Scientist: The site on this acyl carrier protein from Pseudomonadota is a hydrophobic stretch bordered by acidic side chains. How does a binder cover the greasy part while accommodating the charges around it?

The target sequence is: MSDTPATPLSRDQIEADLCTILTDMTTDWDLEYDEPINGETRLMADLAFESIDVVQLVVAIEGHFKKRQMHFEHLLMVDGRYVQELQVKQISEFLEKALAA

The starting minibinder, of 89 residues, is: GVKRVVLYLKSESDLLNIFRDILEEVKELKKGDELEAEVRLKDPSLQAMVFKDAKKLVRNLNKSKIPYDAEAYQADEPGKIVILKIRRR

Predicted starting complex, target first:
């Protein structure tokens, strides 16, 4: 028996969608990084993300999953400062919780 | 038409929300409409960082499949301002 619940999505599916979004975003970036994007990929160290790129990622995520008010500040900030690095798996873990709510 | 918004950046921590709000307004533009977003900085020392982010956003929009005509400016003291003008063609 197979059901298609509106939510929650599995973490694996969320992470796959996230990797596709990141691949699309970085297509024209001429990166030295030439491995497939996966859960271990680091946004800053591997993909050369700058602060605005994180913002654009947030917007792309919200548009793809059609959900607003996911409180990305809880993922992106510690002690009033933006984090210095993020891995894809940290984002998919955050999204699993936010999309289930 | 031209939609004008004024946004206030009090500290670096506001960057995400400021630019997310701008991008949400951009997504709502109809063909021929323009957004003029004025970001006013409480801390003038942040102007270079905010302008760098605005320039990259504008560059990304001008490369996108949706045809935008976008540019970013710095404005004069006092009060340090960064302006983005984004028209959907």
């Amino acid at each position: 028996m197979s059901d298609t619940p509106a939510t929650p999505l599995s973490r694996d599916q969320i992470e796959a969608d996230l990797c596709t979004i990141l691949t699309d975003m970085t297509t024209d970036w001429d990166l030295e990084y030439d491995e497939p994007i996966n859960g271990e990929t680091r946004l800053m160290a591997d993909l050369a993300f700058e602060s605005i790129d994180v913002v654009q990622l947030v917007v792309a995520i919200e548009g793809h999953f059609k959900k607003r008010q996911m409180h990305f500040e809880h993922l992106l900030m510690v002690d009033g400062r933006y984090v210095q690095e993020l891995q894809v798996k940290q984002i998919s873990e955050f999204l699993e919780k936010a999309l289930a709510a | 038409g031209v939609k004008r918004v004024v946004l206030y950046l009090k500290s670096e921590s506001d960057l995400l929300n400021i630019f997310r709000d701008i991008l949400e307004e951009v997504k709502e533009l109809k063909k021929g409409d323009e957004l003029e977003a004025e970001v006013r900085l409480k801390d003038p020392s942040l102007q270079a960082m905010v302008f760098k982010d605005a320039k990259k956003l504008v560059r990304n929009l001008n490369k996108s499949k949706i045809p935008y005509d976008a540019e970013a400016y710095q404005a004069d003291e006092p009060g340090k301002i960064v302006i983005l003008k984004i028209r959907r063609r």

Colleague: It uses two helices. On the first, binder L16, F19 and L23 cover target I52, V55, V58 and V59. On the second, binder D53, K56, L57 and N60 meet the region from target S51 to Q56. All structures and binding changes here are computed, not measured. Each mutant is compared with the template, the best design so far.

Scientist: What do S13->A and K56->R do together?

Colleague: They are expected to help, and the mutant becomes the template. On the first helix, A13 keeps the backbone hydrogen bond to target Y82 and adds contact with target M77. On the second, lysine pairs only with target D53, whereas arginine's broad charged group reaches target E50 too. Either mutation could supply the gain.

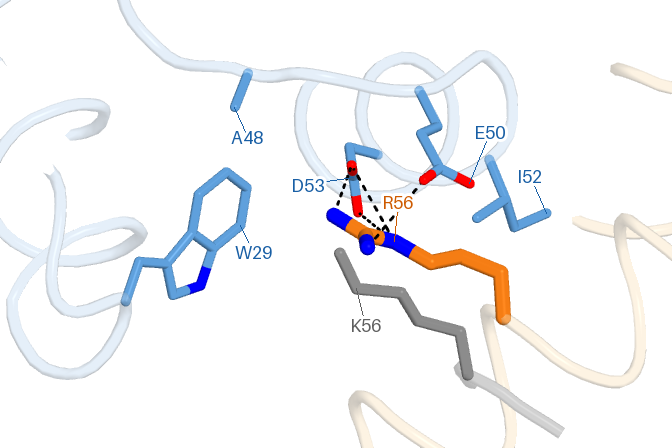
K56->R beside target W29, A48, E50, I52 and D53, with the old side chain gray, the new one orange and target residues blue. Throughout, dashed lines are the polar contacts of just the one model drawn; the discussion ignores those that don't recur across predictions.

Scientist: What about the binder's own aspartate, with D53->T?

Colleague: That is expected to hurt. Both residues hydrogen-bond to target S51 and touch target I52, but binder L57 loses contact with target Q56. Threonine branches at its beta carbon, next to the backbone, which may disturb how the second helix sits.

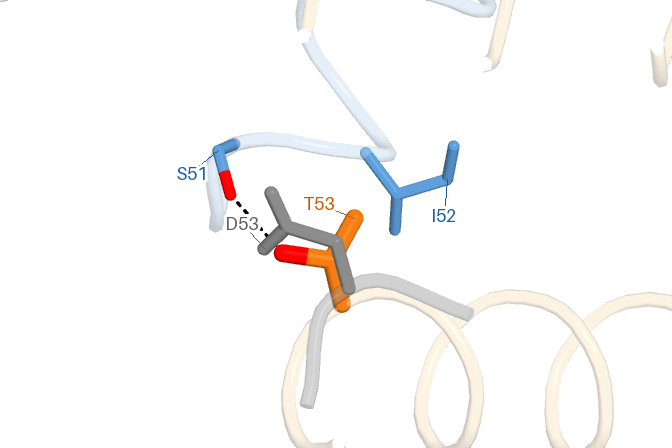
D53->T on the binder, beside target S51 and I52.

Scientist: And R20->N, on the first helix?

Colleague: It is expected to hurt badly. Arginine forms a salt bridge with target E62, while the mutant cannot be placed reliably on the target. Asparagine's poor fit to helices might contribute, and the result doesn't establish that the bridge itself matters.

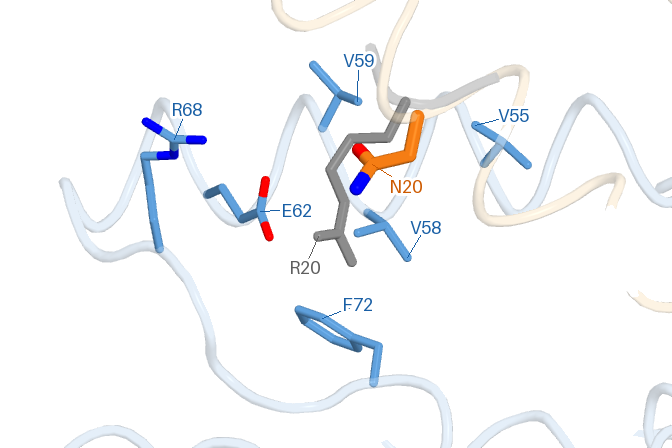
R20->N near target V55, V58, V59, E62 and R68.

Scientist: How does N60->F fare on the second helix?

Colleague: This too is expected to hurt greatly. The asparagine hydrogen-bonds to target D53 and Q56. A phenyl ring can make neither bond and may be too bulky for this polar spot, though there is no trustworthy model of the complex to confirm that.

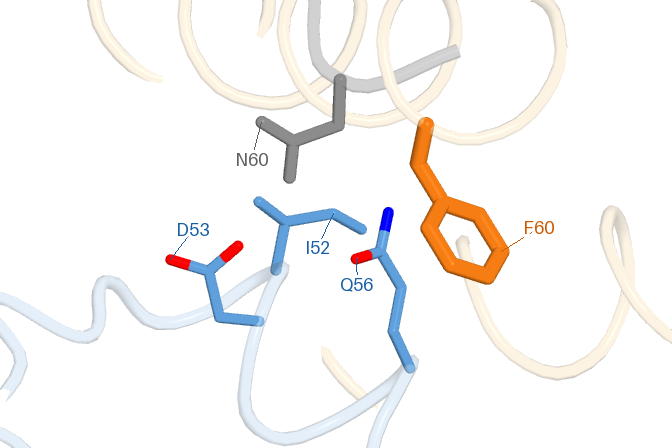
N60->F beside target I52, D53 and Q56.

Scientist: Suppose that helix takes L57->Y and N60->Y.

Colleague: The pair is expected to hurt severely. In the template, L57 rests against target I52 and Q56, next to the hydrogen bonds of binder N60. Two rings could crowd that area, but the mutant's placement is uncertain and their effects can't be separated.

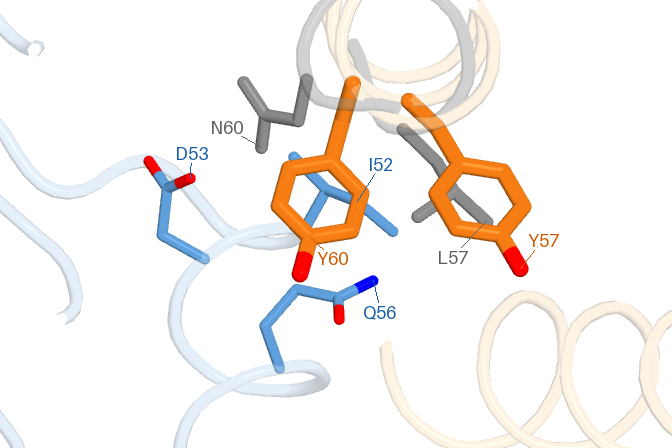
L57->Y and N60->Y near target I52, D53 and Q56.

Scientist: What happens with R20->N plus L23->Y?

Colleague: They are expected to hurt a great deal. Binder L23 normally lies against target V55, Q56 and V59, and no dependable arrangement emerges for the mutant. Since R20->N does that alone, we learn little about the tyrosine.

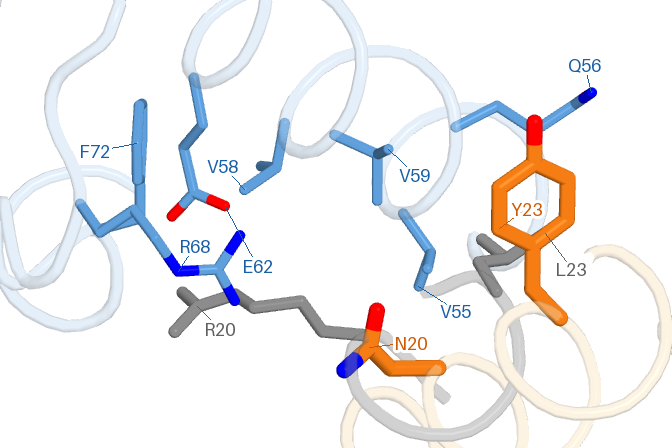
R20->N and L23->Y near target V55, Q56, V59 and E62.

Scientist: What does E24->Y do on the first helix?

Colleague: It is expected to help greatly, and it joins the template. The glutamate puts a negative charge near target E62. Tyrosine instead hydrogen-bonds to that residue and lies against target V59 and R68. The likely benefit is that a repulsion gives way to both a polar partnership and added packing.

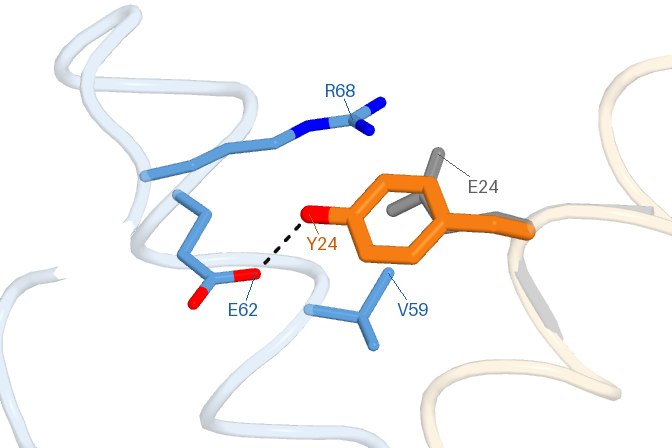
E24->Y beside target V59, E62 and R68.

Scientist: And the binder mutations D53->N and N60->R?

Colleague: Together they are expected to hurt. Binder residue 53 trades its hydrogen bond to target S51 for one to the backbone of target I52. Binder R60 touches target W29 and forms a salt bridge with target D53, but gives up asparagine's hydrogen bonds to target D53 and Q56. That loss may outweigh the new contacts, though neither mutation is isolated.

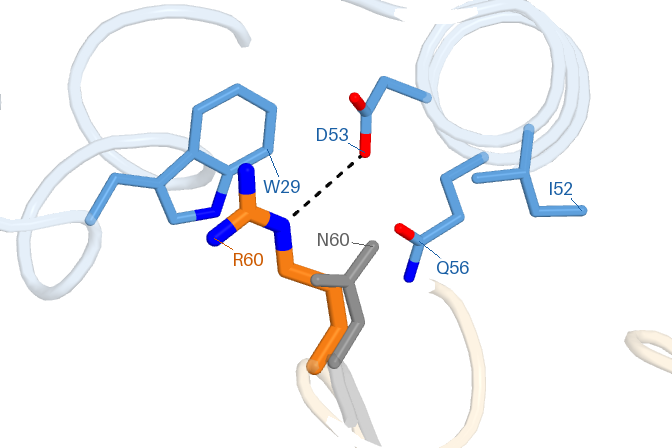
N60->R near target W29, I52, D53 and Q56.

Scientist: On the first helix, what of L16->W with Y24->F?

Colleague: That mutant is expected to hurt binding. Tryptophan reaches target V54 and V58 but loses leucine's packing and backbone hydrogen bond with target Y82, which also parts from binder E12 and A13. Phenylalanine keeps contact with target R68, loses target V59, and has no hydroxyl to offer target E62. Either set of losses could be responsible.

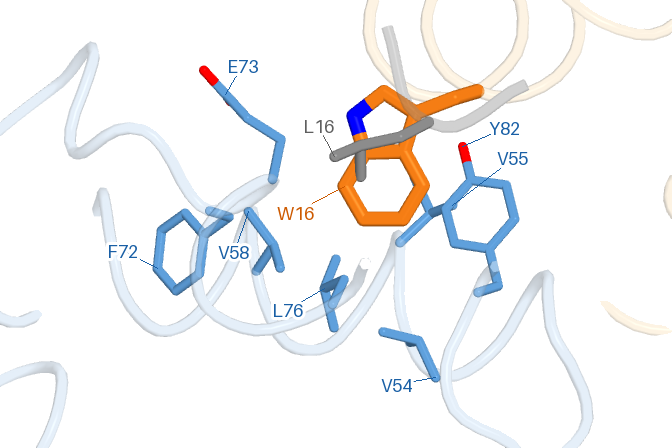
L16->W among target V54, V55, V58, L76 and Y82.

Scientist: How about one mutation on each helix, R20->V and L57->W?

Colleague: They are expected to hurt substantially. Valine touches target V58 in place of the bridge to target E62, and tryptophan keeps target I52 but loses target Q56. The whole binder shifts: its N17 gains a hydrogen bond to target E73, while its E12 and A13 leave target Y82 and its F19 leaves target I52. The new shapes may be incompatible with the original seating.

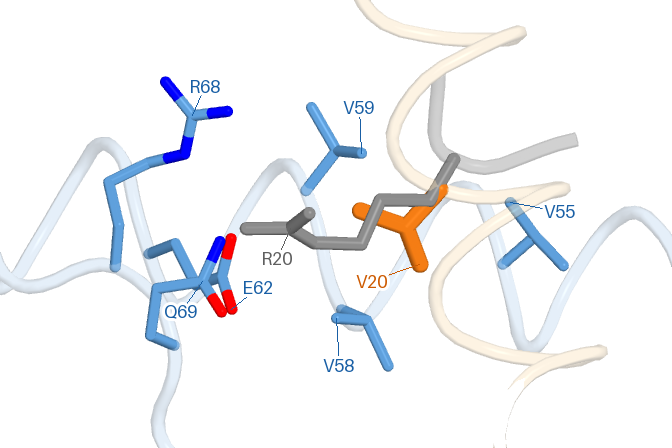
R20->V near target V55, V58, V59 and E62.

Scientist: What comes of F19->Y and K27->Y?

Colleague: These first-helix mutations are expected to hurt. Binder residue 19 keeps target I52 and adds target V55, while binder residue 27 still touches target V59. Binder E12 loses target Y82, but other contacts are gained, so the contacts offer no clear explanation.

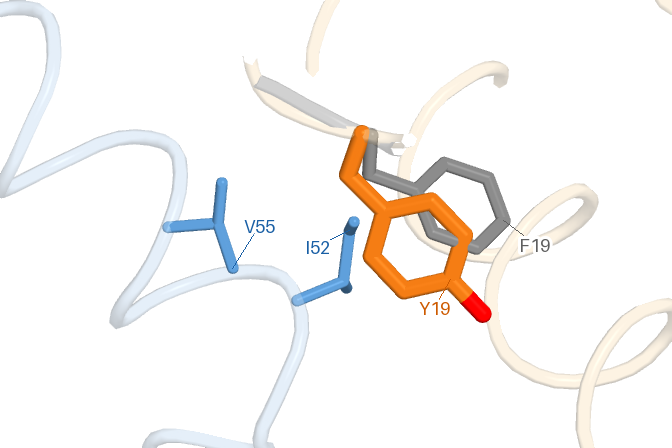
F19->Y beside target I52 and V55.

Scientist: And R20->M combined with K52->G?

Colleague: The combination is expected to hurt. Methionine exchanges the bridge to target E62 for packing against target V55, V58 and V59. Binder K52 only grazes target E50, and glycine makes no lasting contact. Glycine's flexibility could weaken the second helix, so the methionine isn't necessarily at fault.

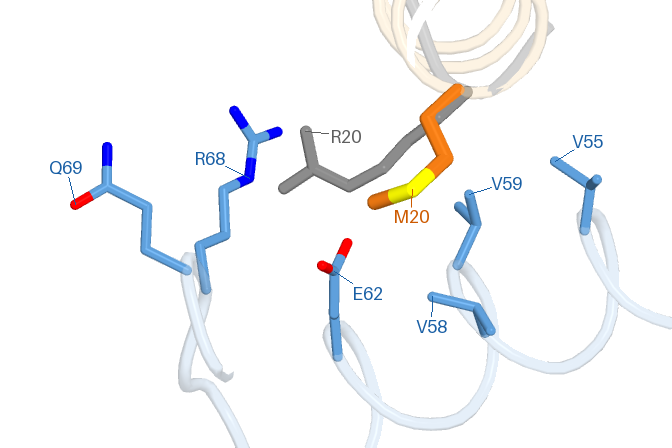
R20->M near target V55, V58, V59 and E62.

Scientist: What is the effect of I18->V?

Colleague: Binding is expected to stay about the same. Neither side chain at this first-helix position has a persistent contact with the target, which fits that result. The template keeps isoleucine.

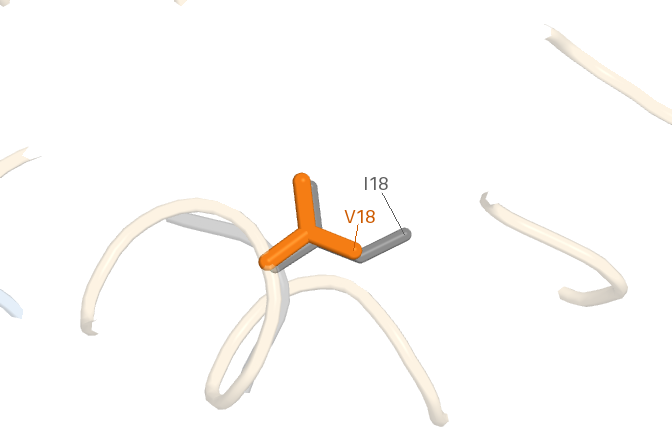
I18->V, with no target residue near enough to be drawn.

Scientist: What about L15->I with N60->T?

Colleague: They are expected to hurt sharply. On the first helix, L15 leans on target Y82, which isoleucine hardly reaches. Threonine still touches target Q56 but lacks asparagine's hydrogen bonds to it and to target D53. Binder E12 and L57 also lose target Y82 and Q56, respectively. Both helices seem to lose some grip.

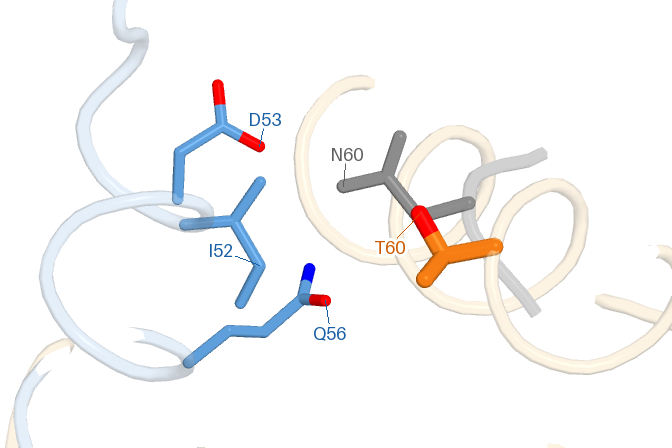
N60->T beside target I52, D53 and Q56.

Scientist: And L15->F with D53->N on the binder?

Colleague: This pair is expected to help, and both enter the template. Phenylalanine keeps target Y82 and extends across target S51, I52 and V55. Binder N53 again bonds to the backbone of target I52 instead of target S51. Binder F19 gains target V55, while binder N60 loses some packing on target Q56. The ring's wider coverage is a plausible cause, but neither mutation appears alone.

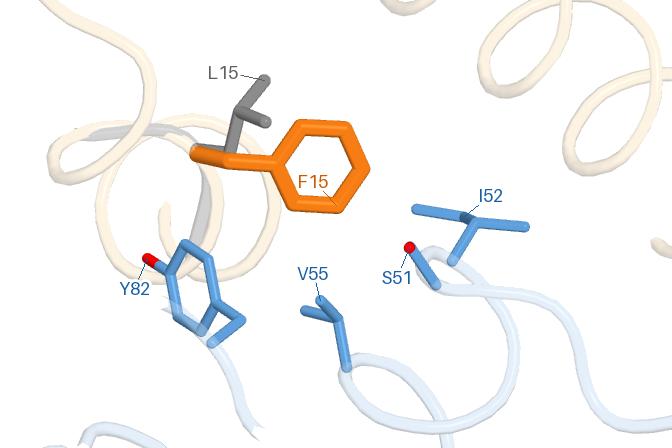
L15->F among target S51, I52, V55 and Y82.

Scientist: From there, how do N53->V and R56->K compare?

Colleague: They are expected to hurt. Valine touches target I52 but cannot hydrogen-bond to its backbone through the side chain. Lysine retains the bridge to target D53 and drops the one to target E50. Binder F15 also loses target I52, and binder L57 loses target Q56. Each mutation removes a polar link, so both may contribute.

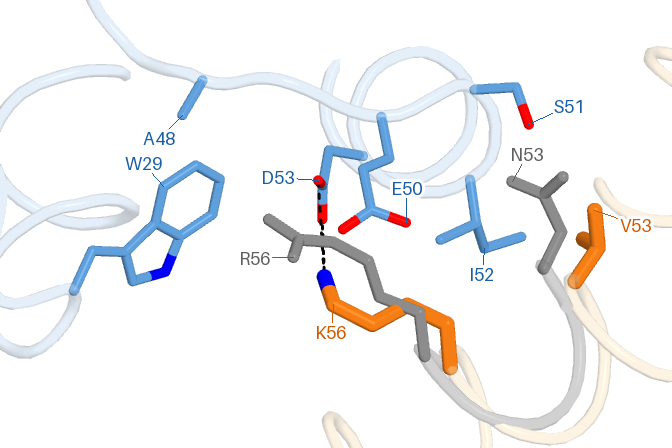
N53->V and R56->K near target E50, S51, I52 and D53.

Scientist: What does L16->F do?

Colleague: It is expected to make little difference, so leucine stays. Phenylalanine preserves contact with target V55, L76 and Y82, including the backbone hydrogen bond, and swaps target F72 for V58. Binder F15 loses target Y82, but this hydrophobic patch appears to accept either residue.

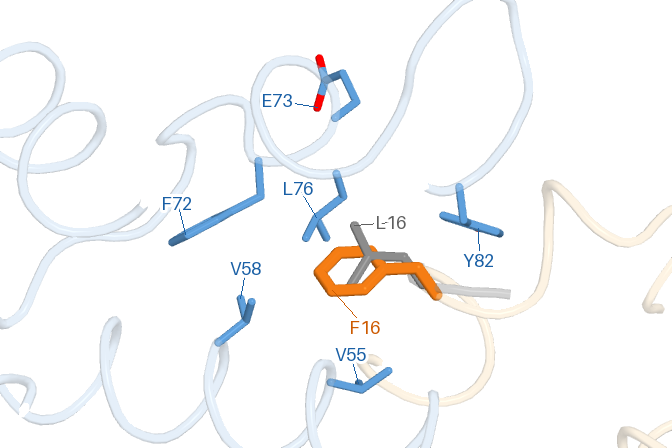
L16->F among target V55, V58, F72, L76 and Y82.

Scientist: And N53->I by itself?

Colleague: That mutation is expected to hurt. Contact with target I52 survives, but the hydrogen bond to its backbone goes. Binder F19, R56 and L57 lose packing against target V55, D53 and Q56, respectively. Threonine, valine and isoleucine here all accompany the same loss at binder L57, which suggests that beta branching suits this position poorly.

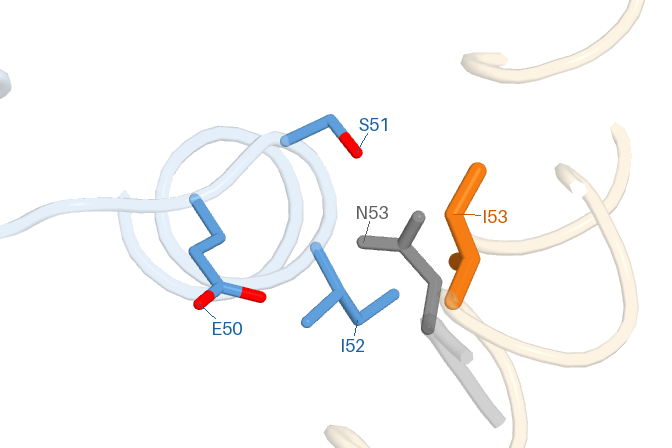
N53->I beside target E50, S51 and I52.

Scientist: What happens with R20->A?

Colleague: It is expected to leave binding roughly unchanged, and the template keeps arginine. Alanine gives up the bridge to target E62 and only brushes target V55 and V59, but it also removes a positive charge near target R68. Binder Y24 gains a hydrogen bond to that arginine, binder L16 reaches target V58, and binder K52 pairs with target E50. The bridge therefore looks dispensable. Alanine favors helices, which may distinguish it from asparagine and valine.

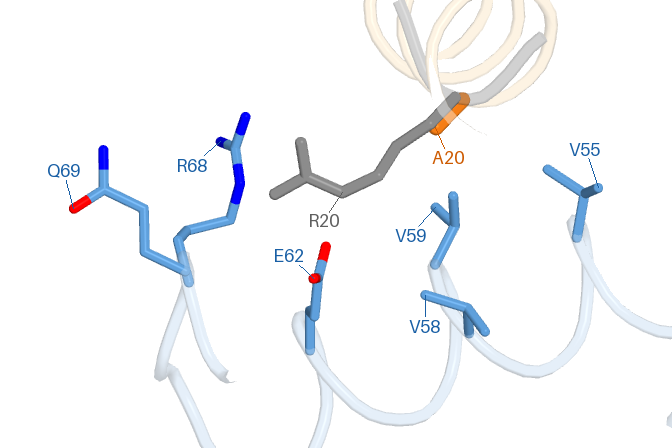
R20->A near target V55, V59, E62 and R68.

Scientist: Which design comes out best overall?

Colleague: The one carrying S13->A, L15->F, E24->Y, D53->N and K56->R. It is predicted to bind far better than the start, and its interface is modelled with confidence.

Its sequence is: GVKRVVLYLKSEADFLNIFRDILYEVKELKKGDELEAEVRLKDPSLQAMVFKNAKRLVRNLNKSKIPYDAEAYQADEPGKIVILKIRRR

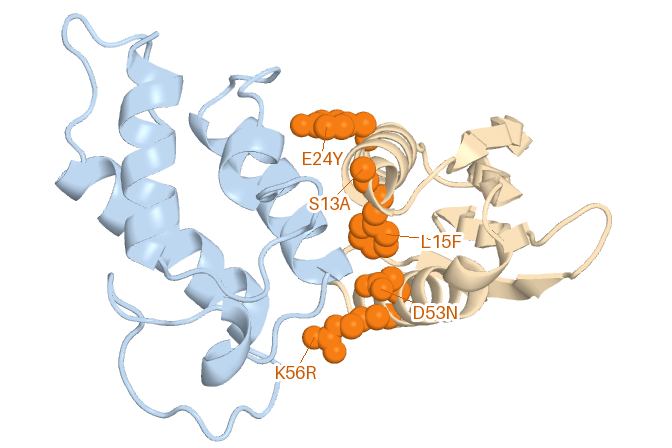
The whole final complex, with the target pale blue, the binder pale orange and side chains that differ from the start as orange spheres.

Scientist: So what does this target want from a binder?

Colleague: On the first helix, the predictions favor hydrophobic side chains at binder positions 15, 16, 19 and 23, covering target I52, V55, V59, L76 and Y82. The best design has phenylalanine at 15, and either leucine or phenylalanine serves at 16. The clearest single gain is tyrosine at 24, offering target E62 a hydrogen bond in place of a like charge. Binder position 20 accepts arginine or alanine.

On the second helix, they favor leucine at 57 flanked by specific polar partners: asparagine at 53 for the backbone of target I52, arginine at 56 for target E50 and D53, and asparagine at 60 for target D53 and Q56.

In the binder, they disfavor glutamate at 24, asparagine at 20, beta branching at 53 and phenylalanine at 60, and every other mutant replacing N60 also fares worse. Tryptophan at 16 and large rings at 57 deserve caution, though that evidence comes only from paired mutations.